# Editing a nanobody against a RelE/ParE family toxin

The target was a type II toxin-antitoxin system RelE/ParE family toxin from the Parcubacteria group.

Target sequence: MNIIRTDDFESSFLKLPLEIQRLYSTQAKRFRENWRDPRLHIKKVRGLAHVFSFRITRRYRVLFYFQNAETAIFFDVDHRKDVYE

Starting nanobody: QVQLQESGGGLVQAGGSLRLSCAASGTKVSSNIMGWYRQAPGKEREFVATIFLLGDTKYADSVKGRFTISRDNAKNTVYLQMNSLKPEDTAVYYCAVVVISRHARNYWGQGTQVTVSS

A model of the two together, with the target as the first chain:
Amino acid sequence: MNIIRTDDFESSFLKLPLEIQRLYSTQAKRFRENWRDPRLHIKKVRGLAHVFSFRITRRYRVLFYFQNAETAIFFDVDHRKDVYE
Amino acid sequence: QVQLQESGGGLVQAGGSLRLSCAASGTKVSSNIMGWYRQAPGKEREFVATIFLLGDTKYADSVKGRFTISRDNAKNTVYLQMNSLKPEDTAVYYCAVVVISRHARNYWGQGTQVTVSS
Repeated sequence: MNIIRTDDFESSFLKLPLEIQRLYSTQAKRFRENWRDPRLHIKKVRGLAHVFSFRITRRYRVLFYFQNAETAIFFDVDHRKDVYE
Repeated sequence: QVQLQESGGGLVQAGGSLRLSCAASGTKVSSNIMGWYRQAPGKEREFVATIFLLGDTKYADSVKGRFTISRDNAKNTVYLQMNSLKPEDTAVYYCAVVVISRHARNYWGQGTQVTVSS
């Protein structure tokens, strides 16, 4: 799976705690190798068509969508509590 | 404020063609996930077609080979070309956008009626 990260993703990523940035790298490797890896906890995002998330930790996740069968677009990384109100 | 305005609906005989348009304002069609959905009387809204940021498309099985989604970035408009129309295509067609940002949201148009007579 090819990964493309948007400028918005990059900006959000640099603001994350360094521990979370490190854990992201582990999860991103898993995603590249097999996006169906159950340790990713991939879920459809309620209310956003075509958008999915995978878990970095219980409180941090990456938002993405599939551009096609070979490429995913990571467009945000956030603290779960701030996104779903 | 994101707004979507659909047009081009109407009455058409089975086997005919229509082109729907969706004019967007408050966001760029080139920067977001754009799509078409439809809702027939008494049914839930269903997916029809999507065009993703880099131009790849996805279609519902029921419309593959007959419908084509496209966009004109200069006009900030998305189209649905509908060919070989069937009575079961009768529905209100809605344009939708998923704004790809840190505060991602879905927005919907008001819809345009398509009626396919036998």

All structures and outcomes here were computed predictions, with no affinity measured.

## Leucine 53 to isoleucine, leucine 54 to asparagine, arginine 102 to asparagine

This mutant was expected to be a far weaker binder than the starting nanobody. Originally, the binder's CDR2 loop laid Leu53 against target Tyr65 and Leu54 against target Gln67, while Arg102 in CDR3 hydrogen-bonded to target Ser11 and Ser12. The mutant could not be placed reliably, leaving the cause unresolved.

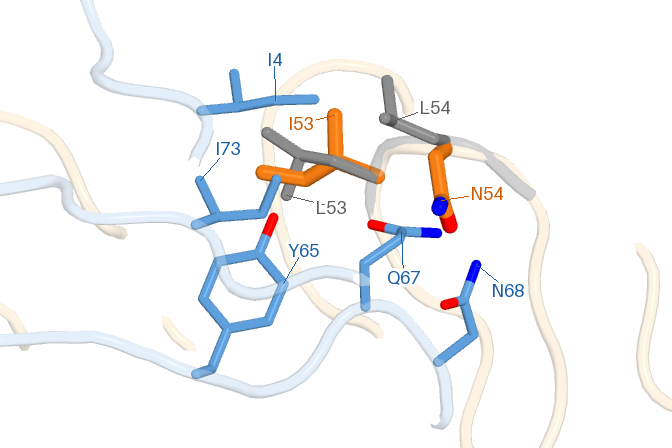
Leucine 53 to isoleucine and leucine 54 to asparagine, overlaid on the earlier pose, with old side chains gray, new ones orange, and target residues including Tyr65 and Gln67 blue. Each close-up shows one of several predicted models, with close polar atoms joined by dashes; the text counts only contacts that most of the models share.

## Lysine 28 to leucine, isoleucine 100 to valine, asparagine 106 to serine

These edits gave a predicted stronger binder and were carried forward. In CDR3, the smaller Val100 still packed against target Tyr65 and Phe75, and position 106 moved its hydrogen bond from the backbone of target Ala49 to that of Gly47. Position 28 in CDR1 had no lasting contact either way. No edit could be credited alone.

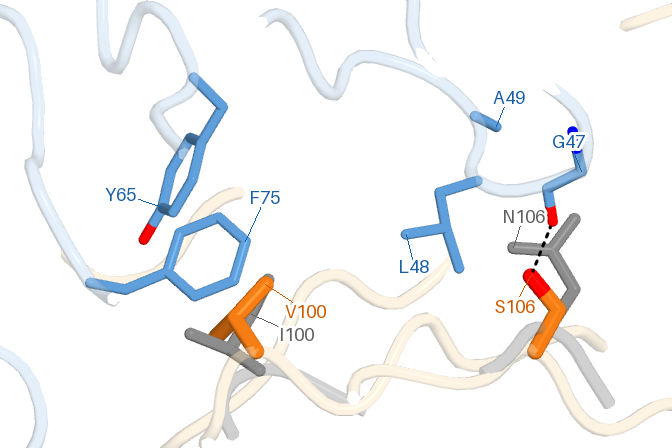
Isoleucine 100 to valine and asparagine 106 to serine, with target Gly47, Ala49, Tyr65 and Phe75.

## Phenylalanine 52 to asparagine, leucine 54 to proline, serine 101 to arginine

Compared with the best design so far, a much weaker binder was expected, with no dependable pose. Binder Phe52 had covered target His50, Tyr65 and Gln67, and Leu54 had made a backbone hydrogen bond to Gln67. Losing the aromatic ring or constraining that backbone may have hurt, as may enlarging Ser101.

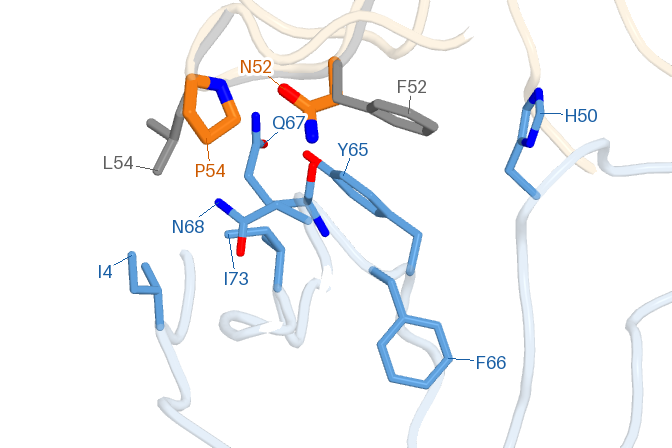
Phenylalanine 52 to asparagine and leucine 54 to proline, overlaid on the earlier pose beside target His50, Tyr65 and Gln67.

## Leucine 53 to isoleucine, aspartate 56 to glycine, arginine 102 to tyrosine

The prediction was a far weaker binder whose placement was uncertain. Binder Asp56 had hydrogen-bonded to target Gln67 and Asn68, and glycine has no side chain to do so. That loss was a plausible cause, though inseparable from the other edits.

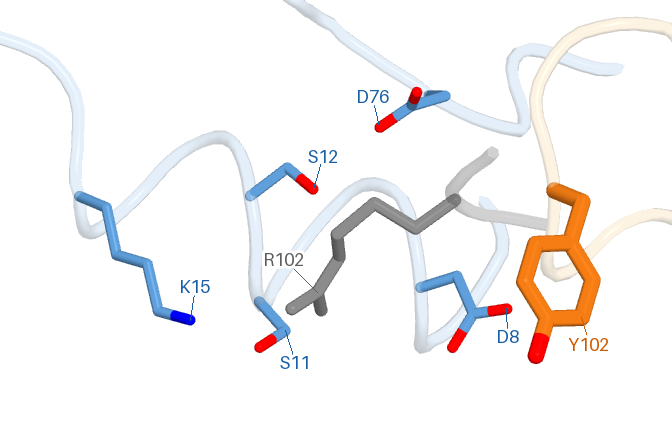
Arginine 102 to tyrosine, overlaid on the earlier pose near target Ser11, Ser12, Lys15 and Asp76.

## Leucine 53 to isoleucine, leucine 54 to tyrosine, serine 106 to glycine

This combination was expected to bind much more weakly. Binder Tyr54 kept the backbone bond to target Gln67 and also reached Ile73. However, position 53 traded its own backbone bond to Gln67 for packing against target Tyr65, and Gly106 lost the bond to target Gly47. The added packing apparently did not compensate.

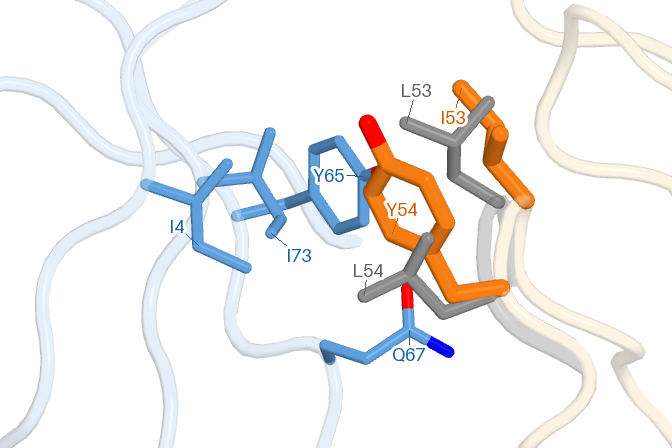
Leucine 53 to isoleucine and leucine 54 to tyrosine, with target Tyr65, Gln67 and Ile73.

## Lysine 58 to arginine

Predicted binding was about the same, and the edit was not kept. Lys58 in CDR2 had no consistent partner, whereas arginine hydrogen-bonded to the backbone of target Phe66. An extra bond need not help, perhaps because it replaces bonds to water.

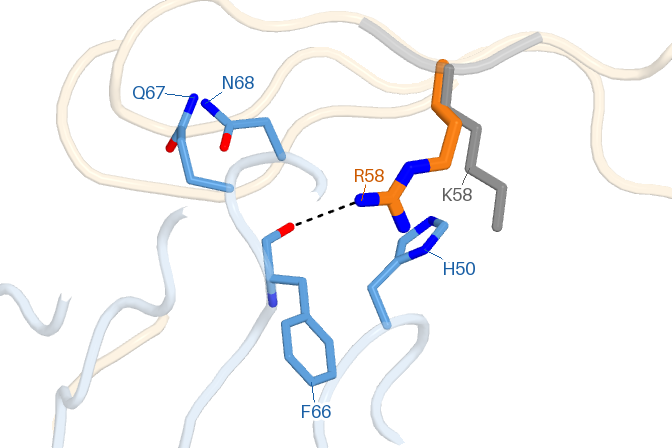
Lysine 58 to arginine, with target His50, Phe66, Gln67 and Asn68.

## Leucine 54 to valine

Valine here was expected to make a weaker binder. It still touched target Gln67, but the hydrogen bonds to that residue from binder positions 53, 54 and 56 disappeared. Valine branches next to the backbone and may have distorted this stretch of CDR2.

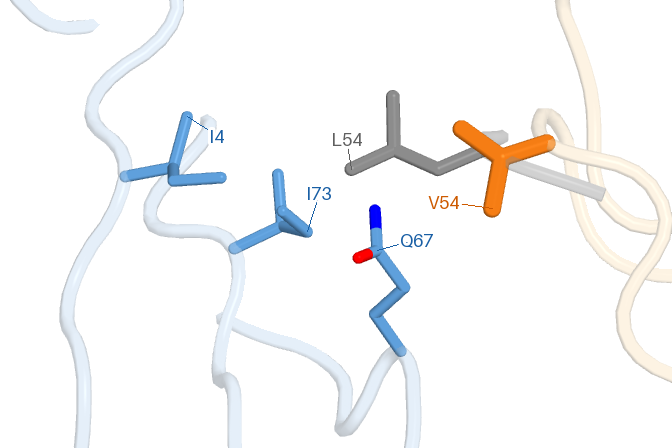
Leucine 54 to valine, with target Ile4, Gln67 and Ile73.

## Glycine 55 to threonine, alanine 104 to phenylalanine

A far weaker binder was predicted. Ala104 in CDR3 had rested against target Leu48 and Phe75, while phenylalanine met Val45, Leu63 and Phe75 in a shifted pose. Binder Ile33 and Thr50 lost hold of target His50, and position 55 no longer brushed target Gln67. The bulky ring may have displaced the nanobody, although Thr55 could also have contributed.

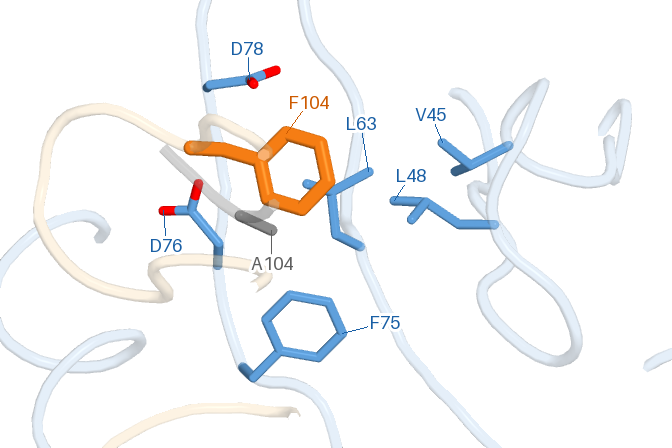
Alanine 104 to phenylalanine, with target Val45, Leu48, Leu63 and Phe75.

## Isoleucine 33 to aspartate, valine 98 to serine, arginine 102 to isoleucine

This mutant was expected to be a much weaker binder and had no trustworthy pose. Ile33 in CDR1 had packed against target His50 and Tyr65, and Val98 in CDR3 against target Leu48 and Ala49. Polar replacements probably suited these ring and aliphatic surfaces poorly.

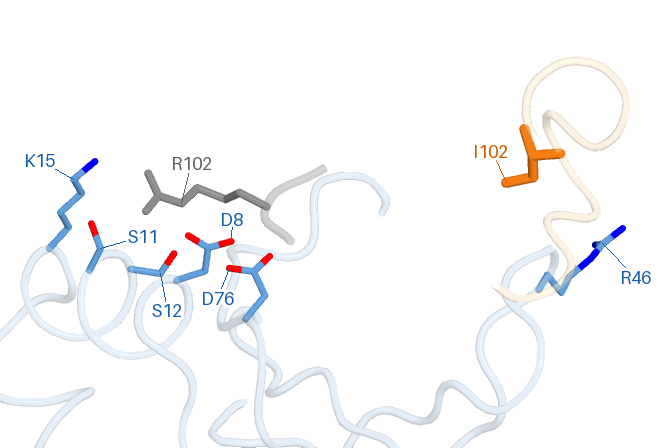
Arginine 102 to isoleucine, overlaid on the earlier pose near target Ser11, Ser12, Lys15 and Asp76.

## Isoleucine 33 to serine

This edit alone produced a predicted far weaker binder that could not be positioned with confidence. Small, polar serine presumably could not replace isoleucine's packing against target His50 and Tyr65, which pointed to binder Ile33 as an anchor.

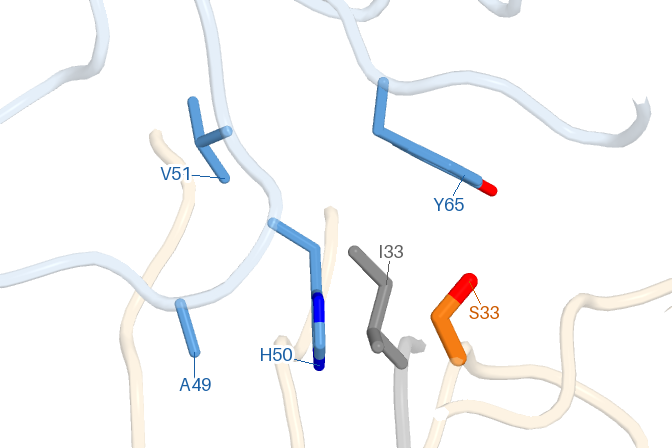
Isoleucine 33 to serine, with target Ala49, His50, Val51 and Tyr65.

## Threonine 50 to leucine, serine 106 to valine

Much weaker binding was expected from this pair. The binder's Thr50 in CDR2 had hydrogen-bonded to target His50, and Ser106 to target Gly47. Their nonpolar replacements lay against target Ala49 and Leu48 instead. The nanobody shifted, and its Ile33 and Phe52 left His50, suggesting that one or both bonds had helped set its position.

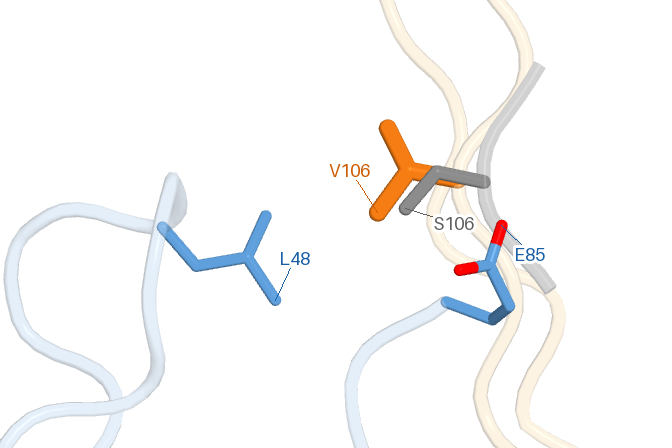
Serine 106 to valine near target Leu48 and Glu85, with the old binder overlaid on the new pose.

## Valine 99 to isoleucine, serine 106 to glutamine

Expected to be a stronger binder, this mutant became the best design so far. Binder Gln106 hydrogen-bonded to the backbone of target Ala49 in place of Gly47, while position 99 had no persistent contact before or after. Glutamine's reach may have helped, or Ile99 may have supported CDR3 indirectly.

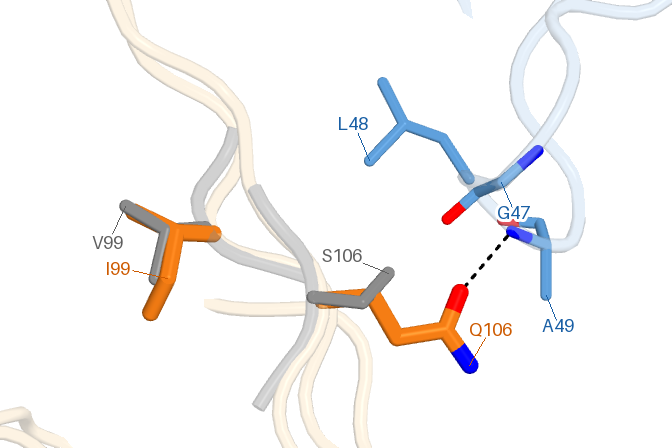
Valine 99 to isoleucine and serine 106 to glutamine, with target Gly47, Leu48 and Ala49.

## Isoleucine 33 to asparagine, valine 100 to threonine, serine 101 to glutamine

These edits gave a predicted far weaker binder. Asn33 hydrogen-bonded to target Tyr65 but lost His50, Thr100 stayed against target Tyr65 and Phe75, and Gln101 leaned on target Asp8. Polar groups on this aromatic patch probably cost more than the new contacts returned.

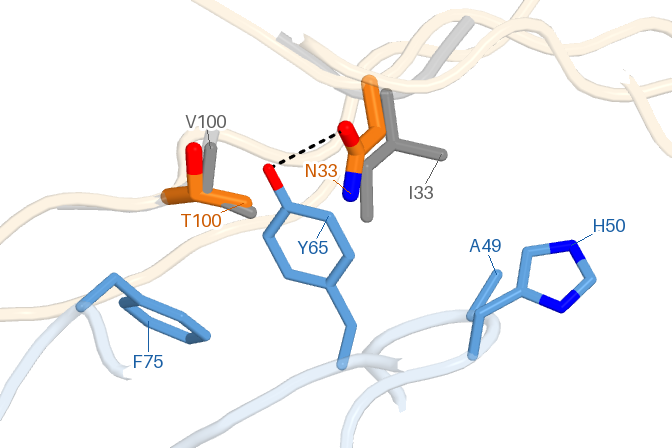
Isoleucine 33 to asparagine and valine 100 to threonine, with target His50, Tyr65 and Phe75.

## Threonine 50 to aspartate, serine 101 to glycine

The expected result was a much weaker binder. Yet binder Asp50 still bonded to and packed against target His50, and Gly101 grazed target Asp8, Phe75 and Asp76 as serine had. The contacts did not explain the drop.

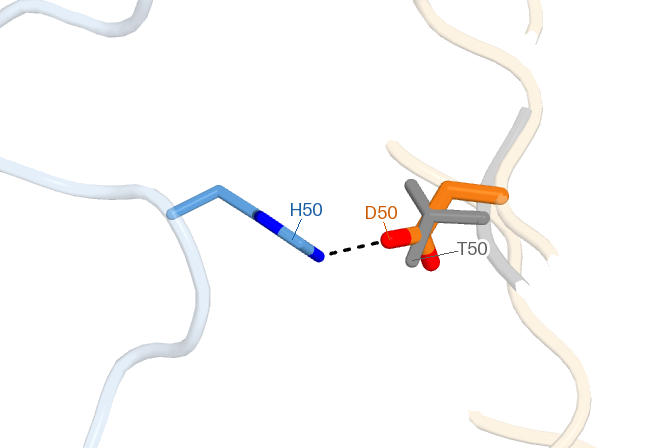
Threonine 50 to aspartate, with target His50.

## Leucine 53 to proline

Proline was expected to make a stronger binder and was kept. In the best design so far, Leu53 had only skimmed target Tyr65 and Gln67, whereas Pro53 packed against Tyr65. Its rigid ring may also have steadied CDR2.

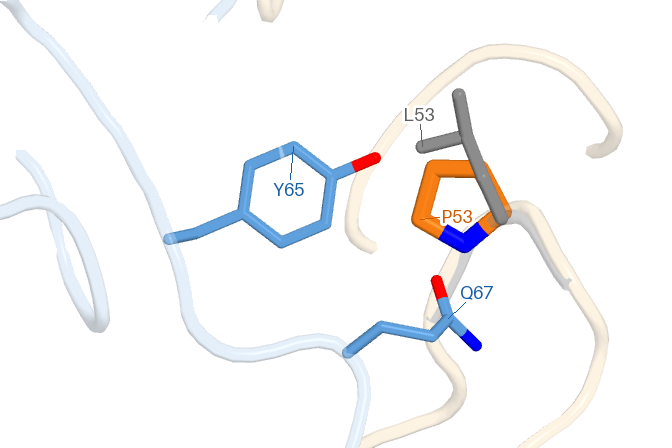
Leucine 53 to proline, with target Tyr65 and Gln67.

## Arginine 102 to leucine

A weaker binder was predicted. By this stage, binder Arg102 no longer bonded to target Ser11 and Ser12 and merely sat near the similarly charged target Lys15. Leucine removed that apparent repulsion and found no stable partner, so the contacts left the decline unexplained.

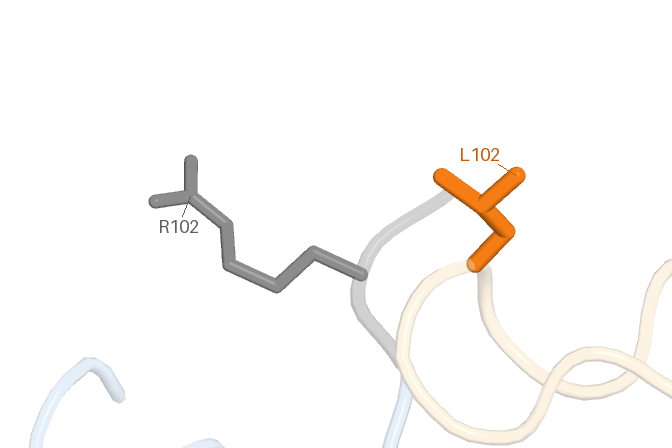
Arginine 102 to leucine, with the old binder overlaid on the new pose and no target residue near enough to draw.

## Aspartate 56 to glutamate, serine 101 to isoleucine, glutamine 106 to arginine

This mutant was expected to bind far more weakly, and no reliable pose emerged. Longer side chains may have upset the bonds from binder Asp56 to target Gln67 and Asn68, or from Gln106 to target Ala49. Ile101 could not be ruled out.

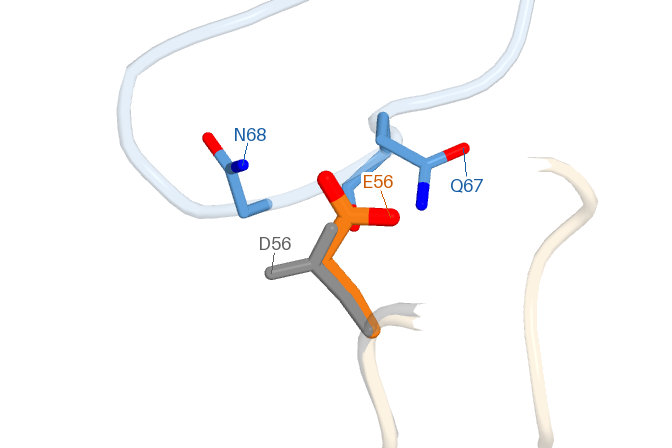
Aspartate 56 to glutamate, overlaid on the earlier pose beside target Gln67 and Asn68.

## Serine 101 to histidine

Histidine gave a predicted weaker binder. Ser101 in CDR3 had lightly touched target Asp8 and Phe75, but His101 held no contact, and binder Phe52 lost its packing against target Gln67. The larger residue may have disturbed the fit at a distance.

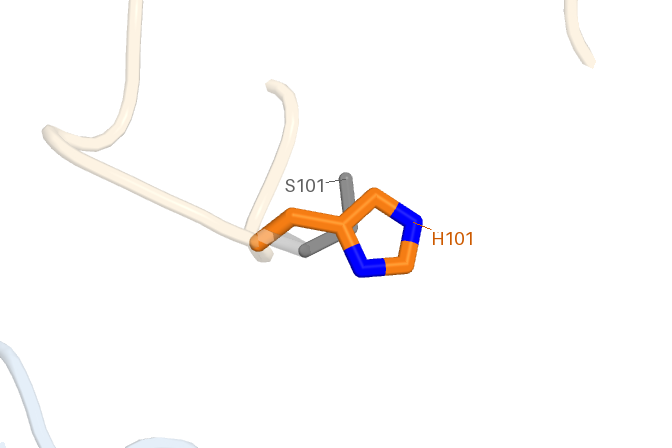
Serine 101 to histidine, with the old binder overlaid on the new pose and no target residue near enough to draw.

## What this target wants from a binder

The best design overall was the leucine 53 to proline mutant, which also carried Leu28, Ile99, Val100 and Gln106. It was expected to be a far stronger binder than the start, with a confidently modelled interface.

Final nanobody: QVQLQESGGGLVQAGGSLRLSCAASGTLVSSNIMGWYRQAPGKEREFVATIFPLGDTKYADSVKGRFTISRDNAKNTVYLQMNSLKPEDTAVYYCAVVIVSRHARQYWGQGTQVTVSS

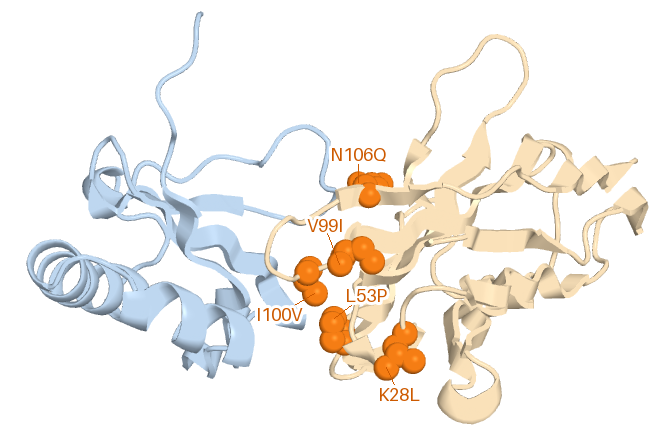
The final complex, with the target pale blue, the binder pale orange and side chains changed from the start as orange spheres.

The predictions favored nonpolar cover for target His50, Tyr65 and Phe75, supplied by binder Ile33, framework Phe47, Phe52, Pro53, Val100 and a small Ala104, with Val98 against target Leu48 and Ala49. Around this core they favored well-placed hydrogen bonds: binder Thr50 to target His50, the Leu54 backbone to target Gln67, Asp56 to target Gln67 and Asn68, and Gln106 to the backbone of target Ala49.

Single edits to the binder argued against serine at 33, valine at 54, histidine at 101 and leucine at 102. Combined edits argued, less certainly, against making the core polar, adding bulk at 104, or removing the hydrogen-bonding side chains at 50, 56 and 106.